# Nanobody variants against GsiA

The starting design was a 121-residue nanobody modelled against strands, loops and a short helical stretch of GsiA, a glutathione import ATP-binding protein from Exiguobacterium.

Target: MLLRVNNVQKSYNGQPVLRDVTFTIQAGESVGLIGTSGSGKSTLSRCILGLETLDSGTLHLGGSSWQNASRKETSSMKRRVQAVFQDSSDSFNPRWRLADSILEPLRHFRMIEPSEEPTKLAHLCEIVQLPYTCMSSYPRALSGGQKQRAAIARSLSINPQLVVLDEATTALDTLTQHHIVEMLQSYRHDQSMAFLFISHDLSIVSRLCDRILVLSEGTIVDAFRTDELFDEARHPYTIALRDAFVEKGRSLNGLG

Starting nanobody: EVQLVESGGRLVRTGGSLRLSCAASGRTPSTLIMGWFRQAPGKEREVVAAISPDGVSTWHADFVKGRFTISRDNAKNTVYLQMNSLKPEDTAVYYCAAWEIDEYGLGKYYWGQGTQVTVSS

Predicted complex (target, then binder):
């Protein structure tokens, strides 16, 4: 068991955002978290990453918890869990070349020698389909999509146990999204890396994830293996998302 | 494990009202998400309404909005469906359902046997 989330609650200014969230993620597992805007998805991802405190409950990554972690345990947890958020533009230092930003986690955790850096960068560029020439550019010279791919490359670089992708592909075009999804699936098989895909888009989650969690109003209201999406015993929110997904597919090439 | 028993289905005239009950027994039914489904002859089973374990959050299908209301009484381990302004197209077998998300984040599902509601012209 890689991640254990147990009875997690979180409020802001007396407004409950997470009400009682419980689930696990196994090593090498890909889990989709879907739900509407305001369901608590972003708050949950920030709690998992140690960027938000819990009001109650427990959250353990490989047996370690952010709440009472030593400095050494905190550093280890930061290496083991990585994230990509929807808007990665602010996550790059504008005075650093892209290569330096992508390599920063490897250098920080002392996981790379300078002689290895060009080979590692080339590999990461291939995974996320960035031209290697982007490595010498500053962030202002890059498109939003290029910066998003670079953020994904950075998150993969230190071979974390868990990568949280929080609406990370939403701003990308459909073909680019499809390609990144395929590359992450291939990389996952090679590295035994777990993913948490946070999205409102069932088409991506249904293709990439082993199981799906549905979050509504701060609680998990449905949870199932992806191949059970069309079972009769789905929650109404799941059914609504599933029906919208089916209707979208029917209209894709001109309904006859 | 959880067991669900529906009651209250019967023949009702168009425009009438009916209240269905679902008694839940077994381990801690008050921790369960519960709901009502229906299946008309020749049709697929469809969700009618759902209610959170604490009763605070409810959902109703568009085809019953304003007419049906789900509620629960956790002291009695019972979920209700109040059905008003009944139409012939509401004729169906109504099923109580419950589902639980275990400590691993996996769903477990329970169904009742169903209760027949018939709405006459």
């Amino acid at each position: 068991m890689l991640l254990r989330v147990n009875n997690v609650q979180k409020s802001y200014n007396g407004q409950p955002v997470l009400r009682d969230v419980t689930f696990t993620i196994q090593a090498g597992e890909s889990v989709g978290l879907i739900g509407t805007s305001g369901s608590g998805k972003s708050t949950l991802s920030r709690c998992i990453l140690g960027l938000e405190t819990l009001d109650s409950g427990t959250l353990h990554l490989g047996g370690s918890s952010w709440q009472n972690a030593s400095r050494k345990e905190t550093s280890s947890m930061k290496r083991r869990v990585q994230a990509v958020f929807q808007d990665s533009s602010d996550s790059f230092n504008p005075r650093w070349r892209l290569a330096d930003s992508i390599l920063e986690p490897l250098r920080h955790f002392r996981m790379i020698e300078p002689s290895e850096e060009p080979t590692k960068l080339a590999h990461l560029c291939e995974i996320v389909q960035l031209p290697y020439t982007c490595m010498s550019s500053y962030p202002r010279a890059l498109s939003g999509g290029q910066k998003q791919r670079a953020a994904i490359a950075r998150s993969l670089s230190i071979n974390p146990q868990l990568v949280v992708l929080d609406e990370a592909t939403t701003a990308l075009d459909t073909l680019t999204q499809h390609h990144i999804v395929e590359m992450l699936q291939s990389y996952r098989h090679d590295q035994s890396m777990a993913f948490l895909f946070i999205s409102h888009d069932l088409s991506i989650v249904s293709r990439l994830c082993d199981r799906i969690l549905v979050l509504s109003e701060g609680t998990i209201v449905d949870a199932f293996r992806t191949d059970e999406l069309f079972d009769e015993a789905r929650h109404p929110y799941t059914i609504a998302l599933r029906d919208a997904f089916v209707e979208k597919g029917r209209s894709l090439n001109g309904l006859g | 494990e959880v067991q669900l028993v529906e009651s209250g289905g019967r023949l009702v005239r168009t425009g009438g009202s009916l209240r269905l009950s679902c008694a839940a027994s077994g381990r801690t039914p008050s921790t369960l998400i519960m709901g009502w489904f229906r299946q008309a002859p020749g049709k697929e089973r469809e969700v009618v309404a759902a209610i959170s374990p604490d009763g605070v959050s409810t959902w109703h299908a568009d085809f019953v909005k304003g007419r049906f209301t789900i509620s629960r009484d956790n002291a009695k381990n019972t979920v209700y469906l109040q059905m008003n302004s009944l139409k012939p197209e509401d004729t169906a077998v109504y099923y109580c359902a419950a589902w639980e998300i275990d400590e691993y984040g996996l769903g477990k599902y329970y169904w009742g046997q169903g209760t027949q509601v018939t709405v006459s012209s």

All structures and outcomes here came from computed models assessed at the interface, not from measurement. Numbering is sequential along each chain and follows no antibody scheme.

The nanobody's CDR3 lay against target Arg211, the Ile220 to Ala223 strand and the Ala233 to His235 loop. CDR1 touched target Val221, while CDR2 and the framework covered the helix around target Pro236. Each round mutated the best design so far, called the template.

## Round 1: isoleucine 33 to valine, isoleucine 101 to asparagine

Binder Ile33 rested on target Val221, and binder Ile101 on target Ile220, Asp222 and Ala223. With both mutations, the complex was predicted to form far less readily. No reliable pose emerged. Shortening one hydrophobic side chain and making the other polar probably weakened packing on the strand.

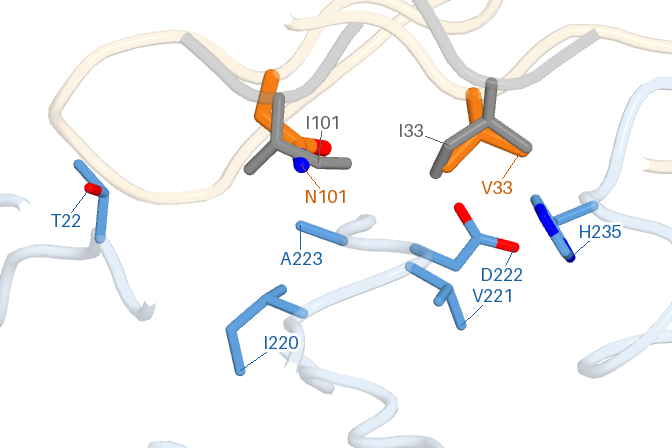
Isoleucine 33 to valine and isoleucine 101 to asparagine (old gray, new orange) beside target Ile220 to Ala223 (blue). The close-ups each come from a single predicted structure, whose polar contacts are dashed; only those that persist from model to model count as bonds in the text.

## Round 2: isoleucine 33 to proline, leucine 106 to threonine

Binder Ile33 and Leu106 touched target Val221 and Arg211, respectively. The pair was flagged for a large predicted affinity loss. The model could not place the nanobody confidently. Proline may have distorted the backbone, or threonine may have covered too little of the arginine's aliphatic stem.

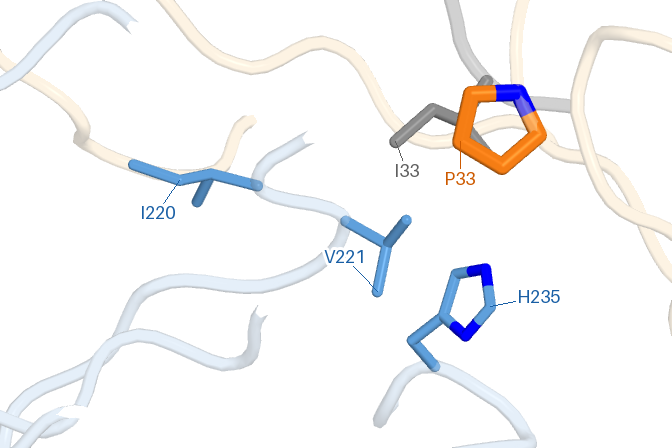
Isoleucine 33 to proline near target Ile220, Val221 and His235.

## Round 3: glycine 105 to lysine, tyrosine 109 to phenylalanine

Binder Gly105 hydrogen-bonded through its backbone to target Arg211. Binder Tyr109 hydrogen-bonded to target Asp222, Arg234 and the Ala223 backbone, and leaned on Ala233 and Arg234. The mutations produced much weaker predicted binding, without a dependable pose. Lysine may have been crowded or repelled near Arg211, while phenylalanine lacked the hydrogen-bonding hydroxyl; the effects could not be separated.

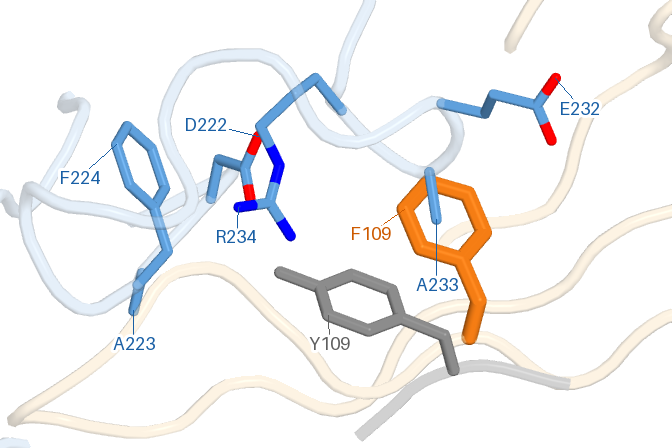
Tyrosine 109 to phenylalanine, overlaid on the template's pose, near target Asp222, Ala223 and Arg234.

## Round 4: serine 57 to glycine, tryptophan 99 to lysine

Binder Ser57 hydrogen-bonded to target Glu217, and binder Trp99 lay against target His235. The modelled complex appeared far less stable than the template's, and its geometry was uncertain. Losing the serine hydroxyl and partly burying a charge were plausible costs.

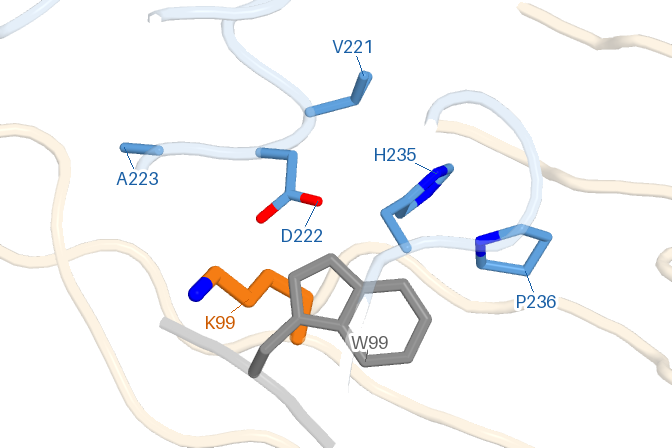
Tryptophan 99 to lysine near target Asp222 and His235.

## Round 5: tyrosine 104 to leucine, glycine 107 to leucine

Binder Tyr104 grazed target Met1, Thr24 and Arg211, and binder Gly107 shared a backbone hydrogen bond with target Ala223. The mutated complex was expected to form much less readily. No pose was trustworthy, but a side chain at 107 might have kept the backbones apart.

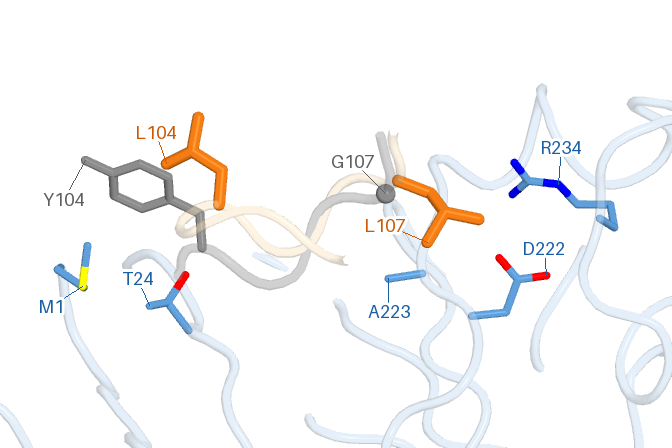
Tyrosine 104 and glycine 107 to leucine near target Met1, Thr24 and Ala223.

## Round 6: glutamate 103 to tyrosine, glycine 105 to tyrosine

Binder Glu103 brushed target Thr22, Phe23 and Thr24, while binder Gly105 bonded to target Arg211. The prediction flagged a large affinity loss and left the placement unresolved. Two added rings may have been too bulky for this part of CDR3.

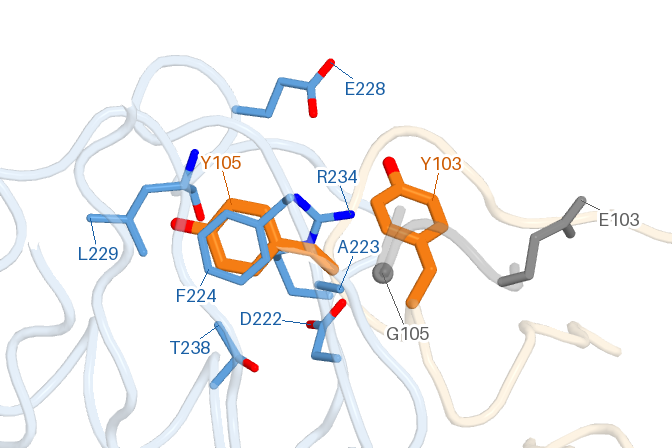
Glutamate 103 and glycine 105 to tyrosine, overlaid on the template's pose, with target Asp222, Phe224 and Arg234.

## Round 7: proline 29 to phenylalanine, tyrosine 109 to serine

Binder Pro29 had no consistent target contact, whereas binder Tyr109 held its hydrogen bonds to target Asp222, Ala223 and Arg234. The pair produced tighter predicted binding and became the template.

Phe29 also lacked steady contact, and Ser109 only skimmed target Ala233 and Arg234. In the framework, however, Phe37 now met target Ile239, and Arg45 packed against target Glu232 and formed a salt bridge with it. The smaller serine may have let the framework settle closer, though an indirect effect of Phe29 was also possible.

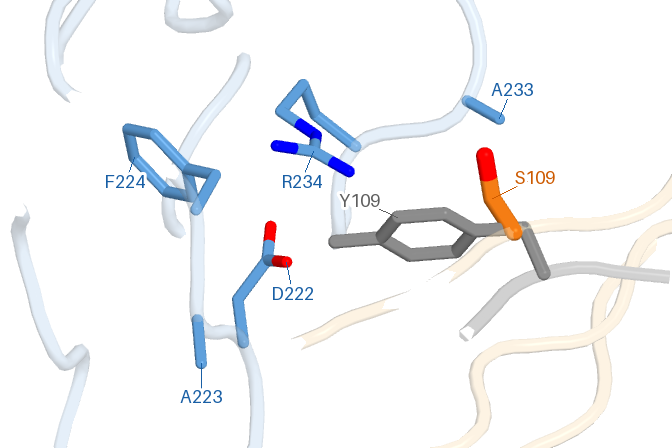
Tyrosine 109 to serine near target Asp222, Ala233 and Arg234.

## Round 8: serine 57 to asparagine, tryptophan 99 to isoleucine

Binder Ser57 still bonded to target Glu217. Binder Trp99 now lay along target Ala233, Arg234 and His235, hydrogen-bonding to the Ala233 backbone. Carrying both mutations, the modelled complex appeared far more stable, and this variant became the template.

Asn57 scarcely reached Glu217, and Ile99 packed against Arg234 and His235. With hydrogen bonds lost, the contacts did not explain the gain. A compact, branched side chain may simply have fitted this target loop better.

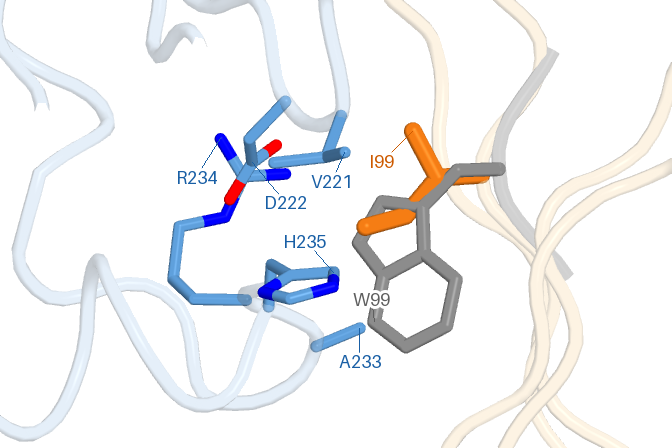
Tryptophan 99 to isoleucine near target Ala233, Arg234 and His235.

## Round 9: isoleucine 33 to glutamine, glycine 105 to leucine

Binder Ile33 and Gly105 still engaged target Val221 and Arg211, respectively. After mutation, the complex was predicted to form far less readily, and no clear pose remained. Glutamine probably suited the nonpolar valine poorly, and leucine may have strained a turn that needed glycine.

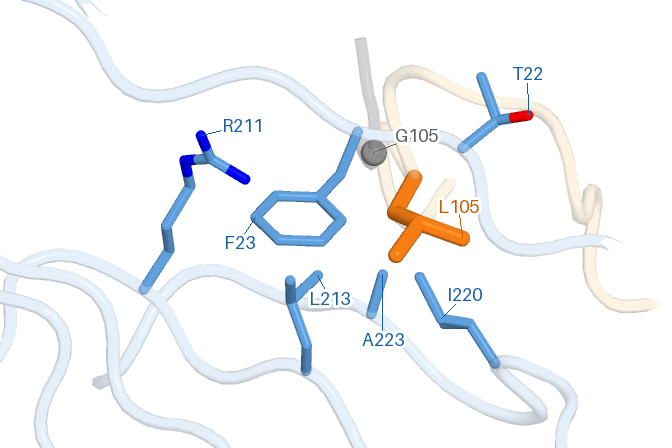
Glycine 105 to leucine, overlaid on the template's pose, near target Phe23, Arg211 and Leu213.

## Round 10: tryptophan 59 to glutamate, glutamate 103 to histidine

Binder Trp59 covered target Pro236, and binder Glu103 lightly touched target Thr22 to Thr24. The pair was flagged for a large computed affinity loss.

His103 remained peripheral. Glu59 touched target His235 and Pro236 but sat near the likewise negative target Glu217. Binder Tyr104 and Gly107 gained backbone hydrogen bonds to target Arg211 and Ala223, while binder Ile101 and Leu106 lost their packing on target Val221 and Arg211. Charge repulsion and loss of the ring against proline were the likeliest causes.

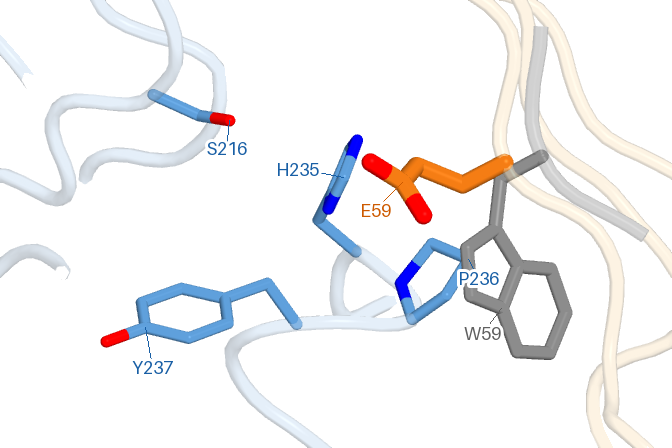
Tryptophan 59 to glutamate near target His235, Pro236 and Tyr237.

## Round 11: aspartate 102 to leucine, serine 109 to arginine

Binder Asp102 had no lasting contact, and binder Ser109 just reached target Ala233 and Arg234. The mutations produced far weaker predicted binding, with no credible pose. Arginine may have brought unwelcome bulk and positive charge beside Arg234, or losing the aspartate may have reshaped CDR3.

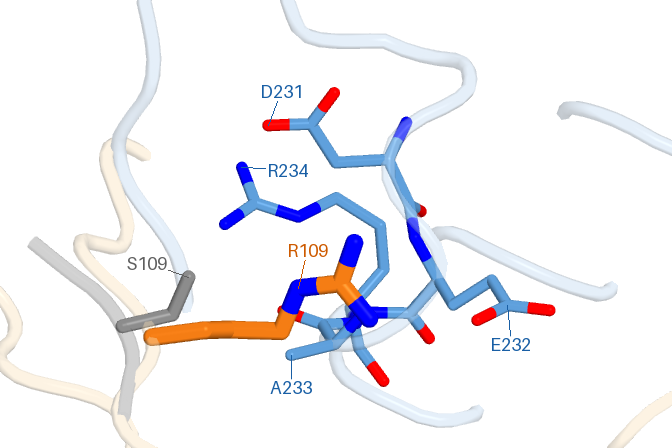
Serine 109 to arginine, overlaid on the template's pose, near target Asp231 to Arg234.

## Round 12: asparagine 57 to arginine, isoleucine 99 to leucine

Binder Asn57 grazed target Glu217, and binder Ile99 rested on target Arg234 and His235. The modelled complex appeared much less stable than the template's.

Arg57 formed a salt bridge with Glu217 but approached the positive target Arg19. Leu99 touched target Asp222 instead of the loop, and binder Phe37 left target Ile239. Repulsion and displaced packing apparently outweighed the new bridge.

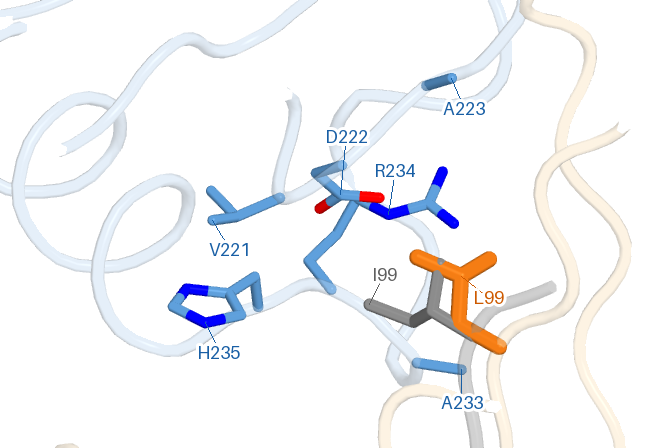
Isoleucine 99 to leucine near target Asp222, Arg234 and His235.

## Round 13: asparagine 57 to tyrosine, isoleucine 99 to asparagine

Binder Asn57 again started near target Glu217, and binder Ile99 against target Arg234 and His235. With these mutations, the complex was expected to form less readily.

The pose shifted. Tyr57 lay on target His235 and Pro236, while Asn99 touched target Ala233 and hydrogen-bonded to Arg234. Binder Ile33 moved from target Val221 to Asp222, Ala233 and Arg234, and binder Phe37 and Val47 both lost target Ile239. The new contacts probably did not repay the lost hydrophobic packing.

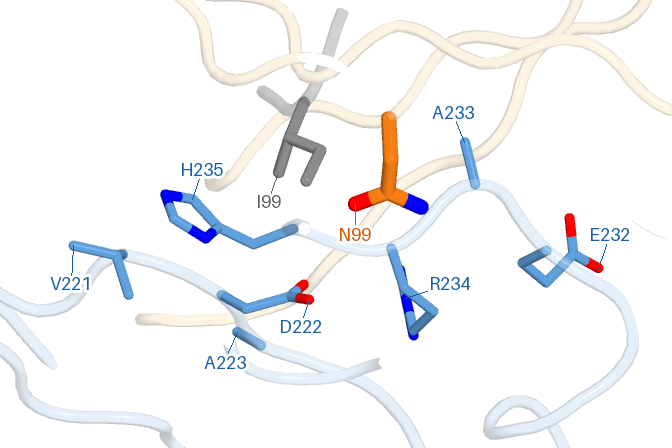
Isoleucine 99 to asparagine near target Ala233, Arg234 and His235.

## Round 14: tryptophan 59 to tyrosine, glycine 105 to leucine

Binder Trp59 sat on target Pro236, and binder Gly105 bonded to target Arg211. The prediction flagged a large affinity loss and gave no reliable pose. Because tyrosine preserved an aromatic ring, leucine was the likelier cause, although it was never tested alone.

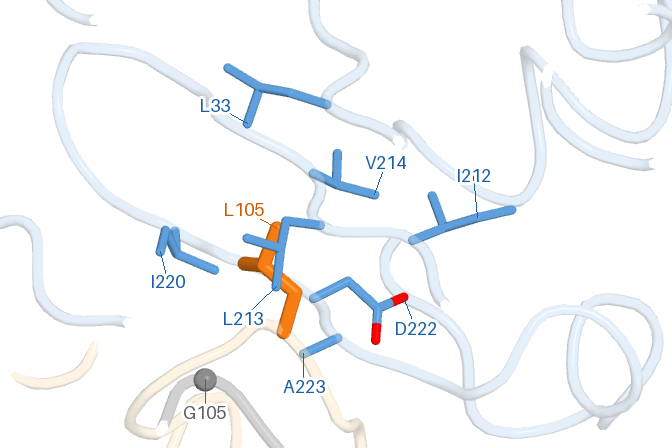
Glycine 105 to leucine, overlaid on the template's pose, near target Leu213, Ile220 and Ala223.

## The resulting design

The round 8 variant ranked best, with far stronger predicted binding than the start. It carried proline 29 to phenylalanine, serine 57 to asparagine, tryptophan 99 to isoleucine and tyrosine 109 to serine, and its interface was modelled confidently.

Final nanobody: EVQLVESGGRLVRTGGSLRLSCAASGRTFSTLIMGWFRQAPGKEREVVAAISPDGVNTWHADFVKGRFTISRDNAKNTVYLQMNSLKPEDTAVYYCAAIEIDEYGLGKSYWGQGTQVTVSS

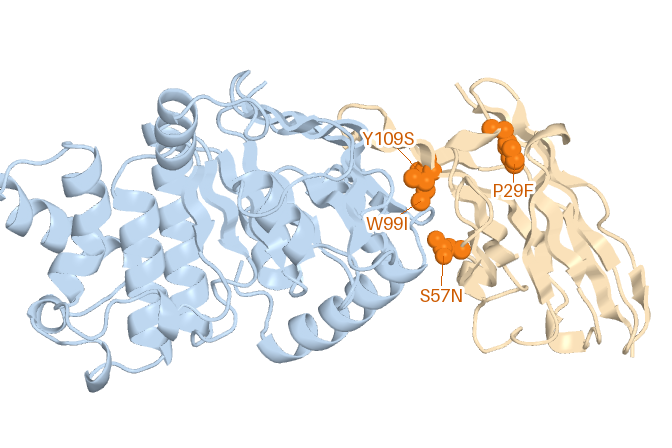
The final complex, with the target pale blue, the binder pale orange and the side chains changed from the start as orange spheres.

## What the predictions favored

The predictions favored hydrophobic coverage of the target's strand and helix. Binder Ile33 and Ile101 covered the Ile220 to Ala223 strand, while binder Phe37, Val47, Ala50 and Trp59 gathered around target Pro236 and Ile239. Binder Arg45 supplied a positive partner for target Glu232, with binder Trp111 packed alongside. In CDR3, Tyr104 engaged target Met1 and Thr24, and Gly105 and Leu106 held target Arg211.

Beside target Arg234, the preferred binder combination was isoleucine at 99 and a small serine at 109, although each arrived with a second mutation. Fit seemed to matter more there than extra hydrogen bonds.

Every variant replacing binder Gly105 fared much worse. With the same caution about paired mutations, the predictions also disfavored replacing binder Ile33, a polar residue at 101, bulk at 107, lysine, leucine or asparagine at 99, and charges near like charges on the target, such as glutamate at 59 or arginine at 57 or 109.